# Tuning a minibinder against a DUF1353 protein

The target was a DUF1353 domain-containing protein from Cytophagales.

Target sequence: MDQQERIVYLSAWQADLGSALFISLTDSFYCLPVVIDSRLEKPDQMAVLQDVLVELADHKLLLIPANFVTDCHSTPPWSQSTLPAYDNLTNLAAVAHDRLYMEWEEFANLYEDLKALGEIAARAYADGVYYELMERFKPGSFRNKLYYAAVRLFGWRNWRKFRKQPETG

Starting minibinder: MSEMLAASILYMQKMLAIAETMMLNRPDADPADIAQTREYIRMVNDPNFDKSKVQEILDFIAYLKEKLA

Backbone model:
Amino acid sequence: MDQQERIVYLSAWQADLGSALFISLTDSFYCLPVVIDSRLEKPDQMAVLQDVLVELADHKLLLIPANFVTDCHSTPPWSQSTLPAYDNLTNLAAVAHDRLYMEWEEFANLYEDLKALGEIAARAYADGVYYELMERFKPGSFRNKLYYAAVRLFGWRNWRKFRKQPETG
Amino acid sequence: MSEMLAASILYMQKMLAIAETMMLNRPDADPADIAQTREYIRMVNDPNFDKSKVQEILDFIAYLKEKLA
């Protein structure tokens, strides 16, 4: 009988960055700790359990904080046989994309080149991060192109929605 | 200070300290890299850290990771 290698979820990797998980440009896998909680507003949501710091292709750092709520790719139910909302290899890309759409201004404020972007270019940057992270952890998948095309064509509604929200303290 | 800035400062502090230690244990380390690392360490530990320096310090850390690999 083949013995499947046991995956042991350890916090040893987080010790060097306090409690945050670090996901580097050269990692070939990641662990994204999440919690499913029945009190979340929508039935397909989860919350990130601990801080995750993601190194982007241009070496910028994106923080996905503990308690960040996400439904990952958020694809319509009618499309999910082709474009599932959840994919272990690309869930991080979806969460990072949600984070950038929701909190663009906080992220961009750290970087002079991002502060200078107009709204169209800012969304294009966020969509580019999405695609790069999908390719990082699921290289060469045609599905990555379909997810990317969907946000390029239809993401403006979600993007615009988050630009009008007042800052919450 | 924002959570994202605080997380970035912590990362820079840890990576620069690691890089300094690595270079001090190598006879072939470039003295200019050691000097620049020490200057960035001073900056990121300053409570008045200038956040406009974030990108250049991250780029330098990426450079050191490649060079010291």

All structures and changes in binding described here were computed predictions, not measurements.

## The first helix and the target's hydrophobic surface

The first variant carried Tyr11Phe in the binder's first helix, where the tyrosine lay against target Leu17, Phe22, Leu53 and Leu61. The mutation was expected to reduce affinity sharply and was dropped. Phenylalanine kept all those partners except Leu17, while binder Met4 lost target Leu110. The hydroxyl may have helped position the ring, although it had no modelled hydrogen bond to the target.

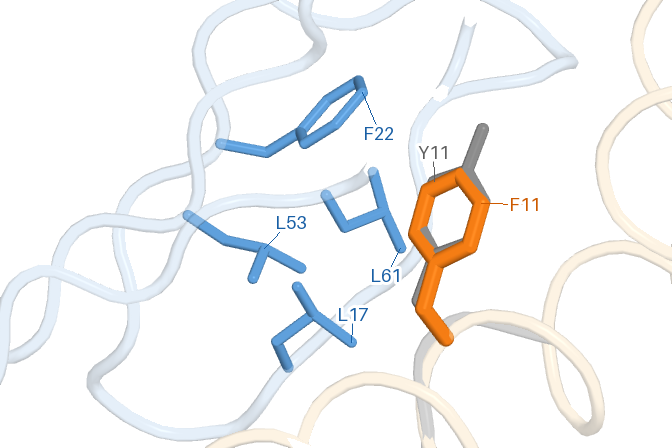
Tyr11Phe, with the old side chain in gray, the new one in orange, and target Leu17, Phe22, Leu53 and Leu61 in blue. Only one of the repeated predictions is pictured each time, with dashes for its possible hydrogen bonds; only those that persist from model to model count as bonds in the text.

Leu5Met altered a residue of the same helix that rested on target Leu110. Predicted affinity fell far below that of the starting design, which remained the running best. The variant could not be placed reliably on the target. Perhaps branched leucine suited this spot better than a more flexible chain.

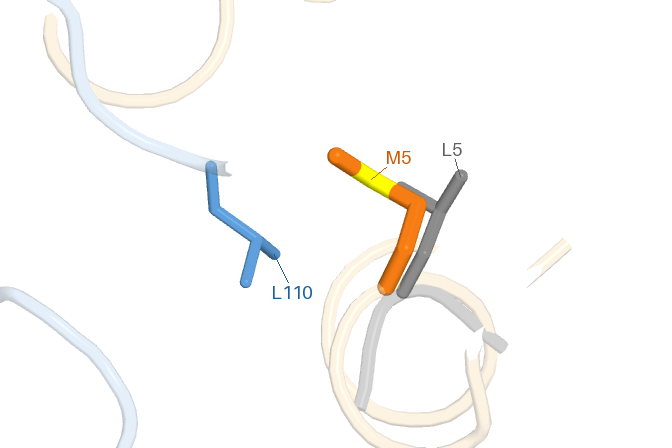
Leu5Met beside target Leu110.

Ala7Met and Ser8Thr came together. Binder Ala7 had touched target Leu63, while Ser8 only grazed target Leu61, Leu110 and Tyr111. The pair was expected to enhance affinity, and this variant became the running best. Met7 reached target Ala20 and Leu53 as well as Leu63, and Thr8 settled against target Leu61. Elsewhere, binder Leu58 gained target His59, and binder Lys51 came near the like-charged target Lys115. Both larger side chains plausibly covered more nonpolar surface, but this comparison could not divide the credit.

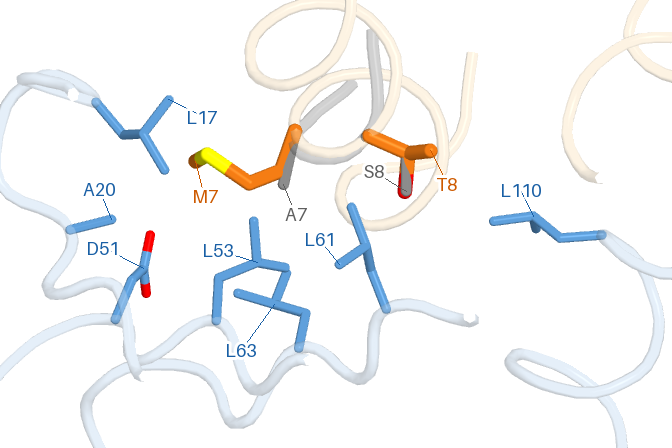
Ala7Met and Ser8Thr among target Ala20, Leu53, Leu61 and Leu63.

The next variant combined Leu5Phe, at the contact with target Leu110, and Lys14Tyr, where the lysine now only brushed target Asp16 and Leu17. An expected reduction in affinity ruled it out. Phe5 still met Leu110 and Tyr14 leaned on Asp16, so the contacts offered no clear explanation, and neither mutation could be blamed alone.

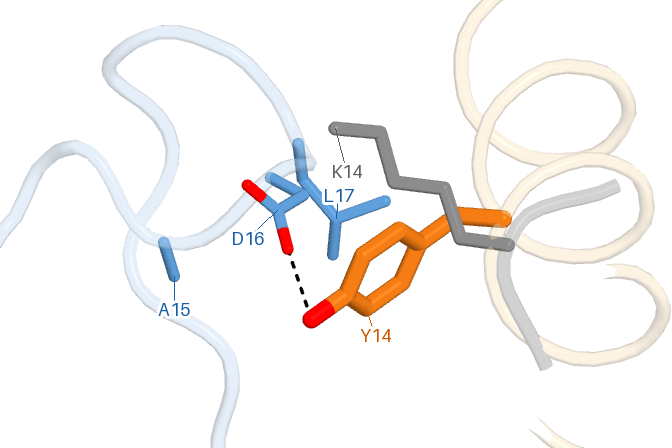
Lys14Tyr near target Ala15, Asp16 and Leu17.

## The first and third helices side by side

In the binder's third helix, Val54Glu replaced a valine that sat against target Tyr111. It was expected to reduce affinity greatly and was not kept. No dependable bound arrangement emerged. A likely reason was the cost of drawing a charged carboxylate out of water and into a nonpolar contact.

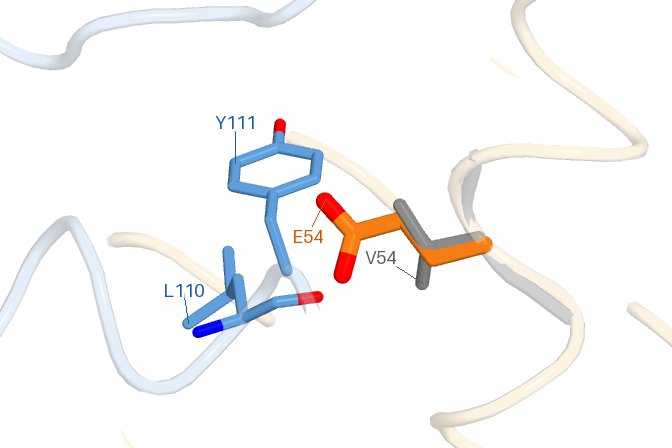
Val54Glu laid onto the earlier design's pose, beside target Leu110 and Tyr111.

Met7Trp and Lys14His changed the first helix, where Met7 touched target Ala20, Leu53 and Leu63, and Lys14 skimmed target Asp16 and Leu17. Modelled affinity dropped steeply, and the running best stood. Trp7 contacted target Leu17, Ala20 and Leu63 but not Leu53, while His14 hardly reached Asp16. The rigid indole may have fitted less well than methionine, though the histidine could also have contributed.

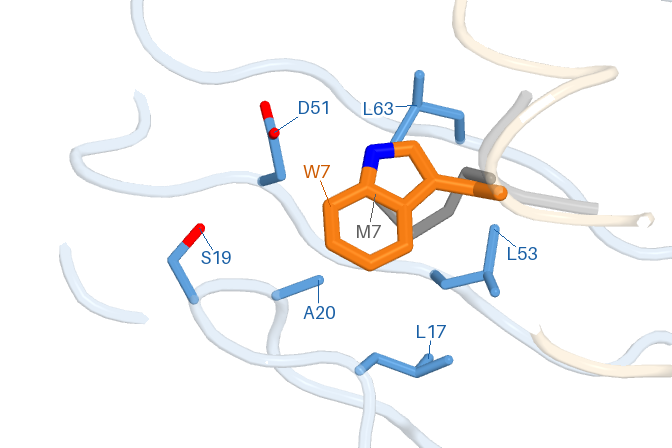
Met7Trp among target Leu17, Ala20, Leu53 and Leu63.

Tyr11Phe and Lys14Tyr were then paired. In the running best, Tyr11 met target Phe22, Leu53 and Leu61, and Lys14 had only marginal contact with target Asp16 and Leu17. The combination was expected to reduce affinity and was set aside. Phe11 retained the same partners, and Tyr14 even formed a hydrogen bond to Asp16. The contacts did not account for the loss, but an exposed hydrogen bond often gains little because it replaces bonds to water.

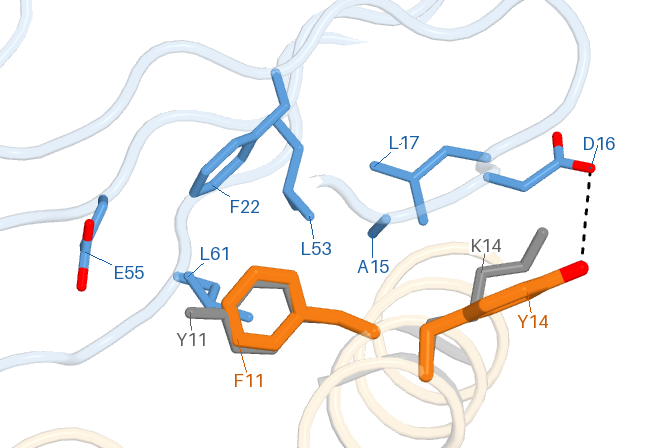
Tyr11Phe and Lys14Tyr with target Asp16, Phe22, Leu53 and Leu61.

Another variant joined Ala19Thr, at a first-helix position with no lasting target contact, to Leu58Phe, where the third-helix leucine nestled against target His59, Leu61 and Tyr111. A large reduction in affinity was predicted, so neither was retained. The binder's placement became uncertain. Phenylalanine might have crowded a snug site, or threonine, which favors helices less than alanine does, might have unsettled the fold.

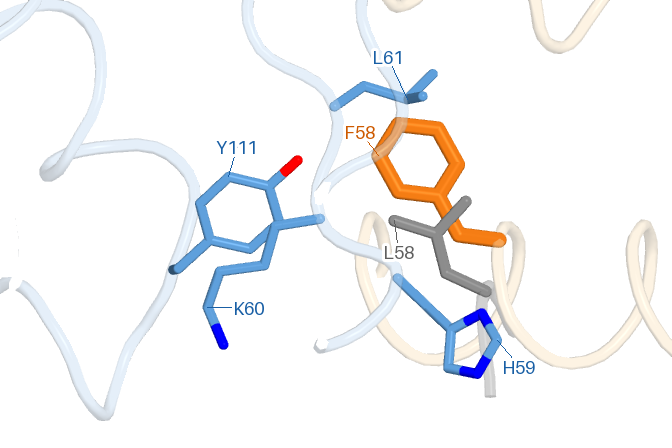
Leu58Phe beside target His59, Lys60, Leu61 and Tyr111.

## The helix ends

Met4Trp was tried with Leu64Tyr. Near the start of the first helix, Met4 touched target Leu63, Glu106, Phe107 and Leu110, whereas Leu64 in the third helix had no regular target partner. Affinity was expected to stay about the same, and the pair was not adopted. Trp4 added target Leu62 and Arg99 but gave up Leu110, and Tyr64 remained uninvolved. The exchange apparently brought no net benefit.

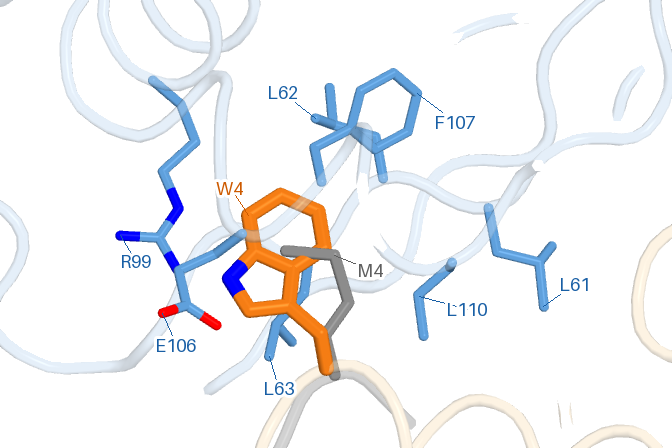
Met4Trp among target Leu62, Leu63, Arg99, Glu106, Phe107 and Leu110.

At the other end of the first helix, Met22Leu replaced a residue with no consistent hold on the target. This left predicted affinity essentially unchanged, and methionine stayed. Leu22 did reach target Trp13, but that contact may have been too peripheral to matter.

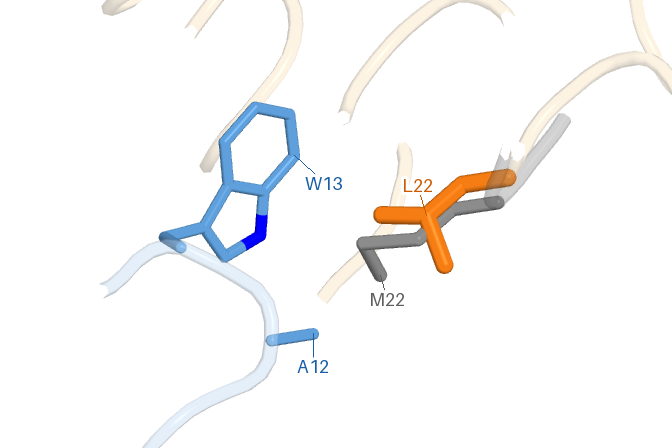
Met22Leu near target Ala12 and Trp13.

Met4Ala shortened the binder side chain that lay across target Leu63, Glu106, Phe107 and Leu110. It was expected to enhance affinity and joined the running best. Ala4 kept only Leu63 and Leu110, and binder Lys51 no longer sat close to target Lys115. Alanine's strong preference for helices, or relief of that charge repulsion, may have helped. Simple crowding was a less convincing explanation, since the variant with tryptophan here had been tolerated.

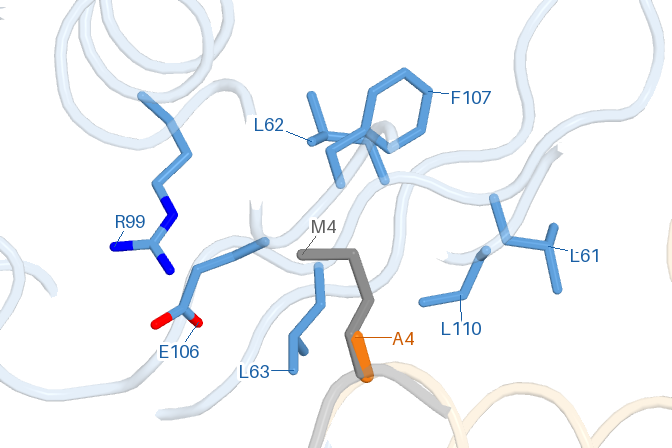
Met4Ala with target Leu63, Glu106, Phe107 and Leu110.

## Around target Leu110, Tyr111 and Glu112

Val54Leu and Lys65Ile both altered the third helix. Val54 rested on target Tyr111, while Lys65 touched target Trp13 and formed a salt bridge with target Glu55. Together they were expected to reduce affinity severely, and both were discarded. Leu54 contacted target Leu110 and Tyr111, but Ile65 held nothing steadily. Binder Ala4 also lost Leu110, and binder Gln55 lost Tyr111. Removal of the salt bridge was a plausible cause, though leucine's shape could have mattered too.

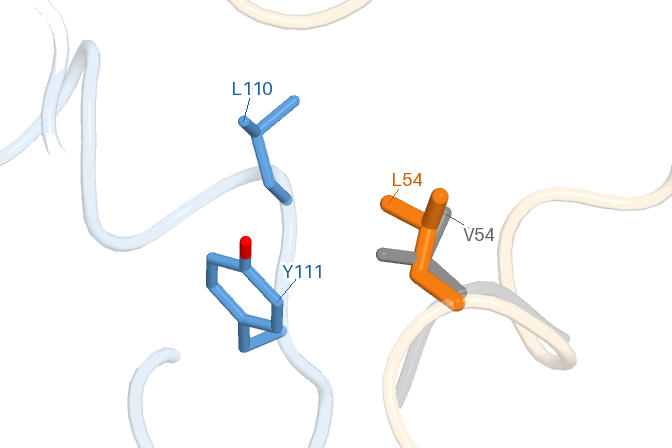
Val54Leu beside target Leu110 and Tyr111.

Thr8Ser restored the starting residue where the binder's threonine pressed on target Leu61. Predicted affinity declined, so Thr8 was retained. Serine only grazed target Leu61 and Leu110, and the packing against Leu110 passed from binder Ala4 to Leu5. This reversal isolated half of the earlier double mutation and suggested that threonine's extra methyl group made a useful contact.

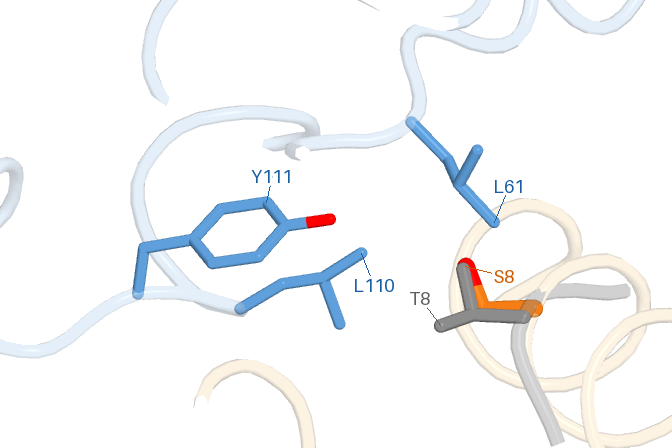
Thr8Ser near target Leu61, Leu110 and Tyr111.

Ala19Met was combined with Ser52Thr. By now binder Ala19 touched target Trp13, while Ser52 in the third helix just brushed target Glu112. No appreciable change in affinity was expected, and the running best stayed as it was. Met19 had no stable target contact and Thr52 still scarcely met Glu112, so the added bulk seemed to go unused.

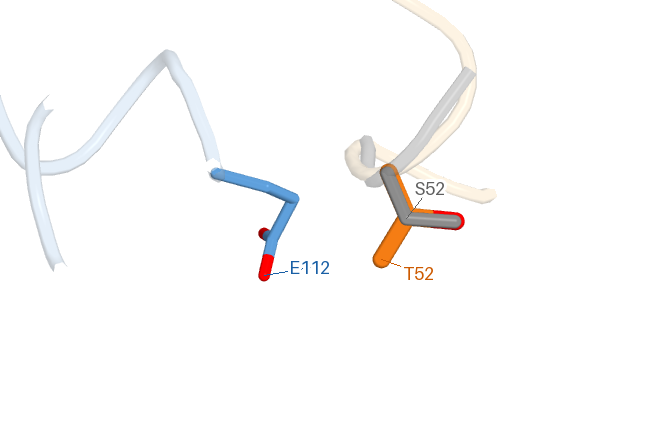
Ser52Thr beside target Glu112.

Val54Ile added a carbon to the binder side chain facing target Tyr111. The mutation was expected to enhance affinity and was carried forward. Ile54 kept that partner while its surroundings adjusted: binder Leu5 replaced Ala4 against target Leu110, binder Met7 gained target Leu17, and binder Gln55 lost Tyr111. Isoleucine branches next to the backbone, as valine does, so it may have filled more space while preserving a suitable shape.

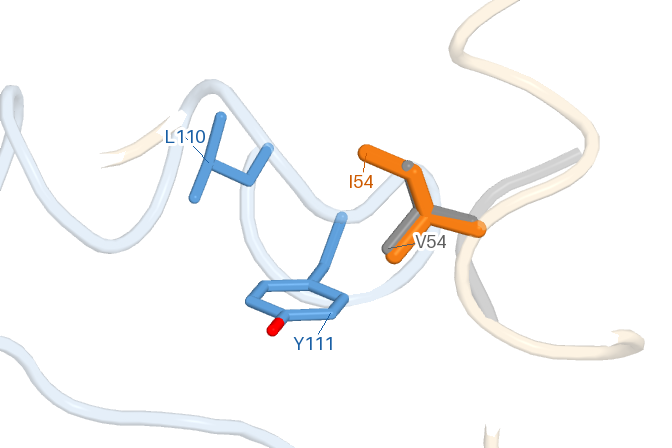
Val54Ile with target Leu110 and Tyr111.

## The edge near target Asp51 and the middle helix

Glu3Lys and Met7Glu changed charges along the first helix. Glu3 touched target Leu63 and lay near the similarly charged target Asp51, while Met7 contacted target Leu17, Ala20 and Leu53. The expected reduction in affinity was large, and the variant was rejected. Lys3 made a salt bridge with Asp51, but Glu7 lost methionine's packing and brought its own negative charge near that aspartate. Binder Leu10, Tyr11 and Met15 also lost target Leu17, Leu53 and Trp13, respectively. Disruption of the nonpolar surface probably outweighed the new ion pair, although neither mutation was tested alone.

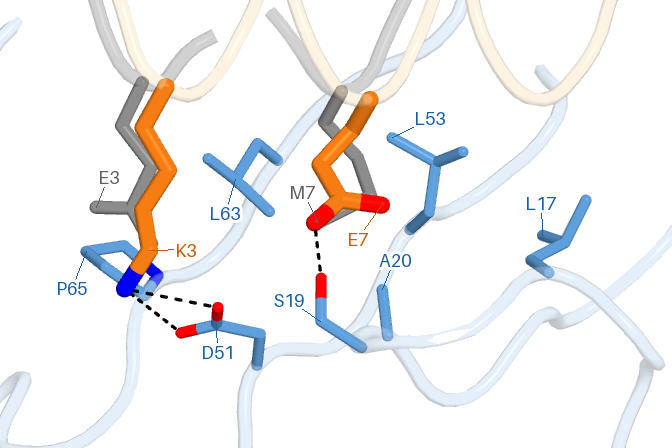
Glu3Lys and Met7Glu among target Leu17, Ala20, Asp51, Leu53 and Leu63.

Ile41Gln lay in the binder's middle helix, where isoleucine had no persistent contact with the target. It was expected to reduce affinity drastically and was left out. The complex could not be modelled with confidence. Interface contacts did not explain this, but a polar glutamine may have weakened the packing that held the binder's helices together.

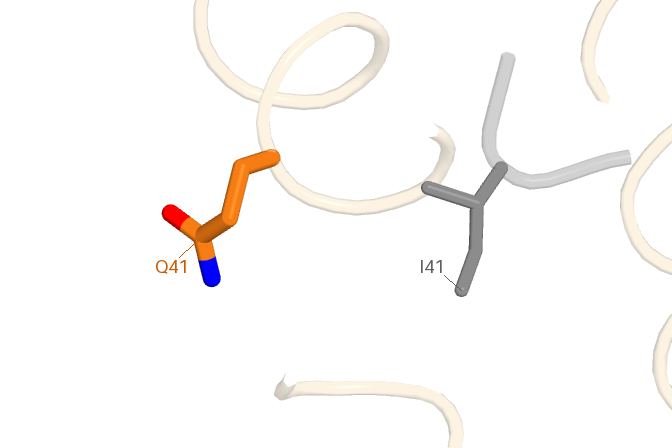
Ile41Gln laid onto the earlier design's pose, with no target residue close enough to be drawn.

## The interface as a whole

The best design overall carried Met4Ala, Ala7Met, Ser8Thr and Val54Ile. Its interface was modelled with confidence, and together these mutations were expected to enhance affinity greatly over the start.

Final minibinder: MSEALAMTILYMQKMLAIAETMMLNRPDADPADIAQTREYIRMVNDPNFDKSKIQEILDFIAYLKEKLA

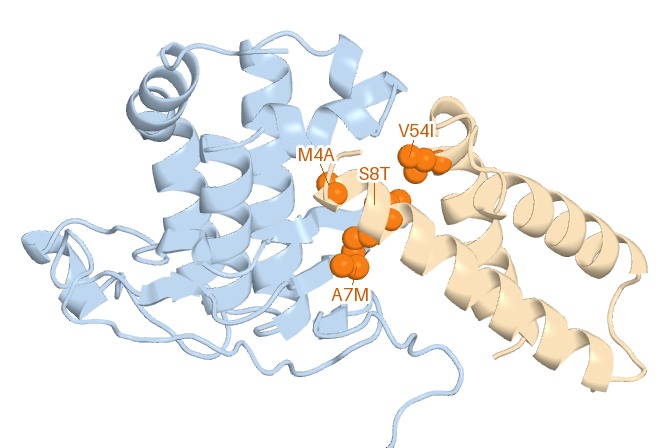
The final complex, with the target in pale blue, the binder in pale orange and side chains that differ from the start as orange spheres.

For this target, the predictions favored well-fitted, mostly nonpolar side chains on the binder's first and third helices. On the first, that meant a small alanine at position 4 against target Leu63, leucine at 5 against target Leu110, and threonine at 8 against target Leu61. Tyrosine at 11 covered target Phe22, Leu53 and Leu61. Flexible methionine at 7 spanned target Leu17, Ala20 and Leu53, although its contribution was never isolated.

On the third helix, the predictions favored isoleucine at 54 and keeping leucine at 58, both against target Tyr111. Polar contacts bordered this packing: binder Gln55 formed hydrogen bonds with target Lys60 and the backbone of target Asp58, and binder Lys65 paired with target Glu55.

The predictions argued against glutamate at binder position 54, methionine at 5, phenylalanine at 11 and glutamine at 41. With less certainty, because the mutations came in pairs, they also disfavored glutamate at 7, aromatic replacements at 5, 7, 14 and 58, and loss of the lysine at 65. Extra contacts alone were a poor guide to higher predicted affinity.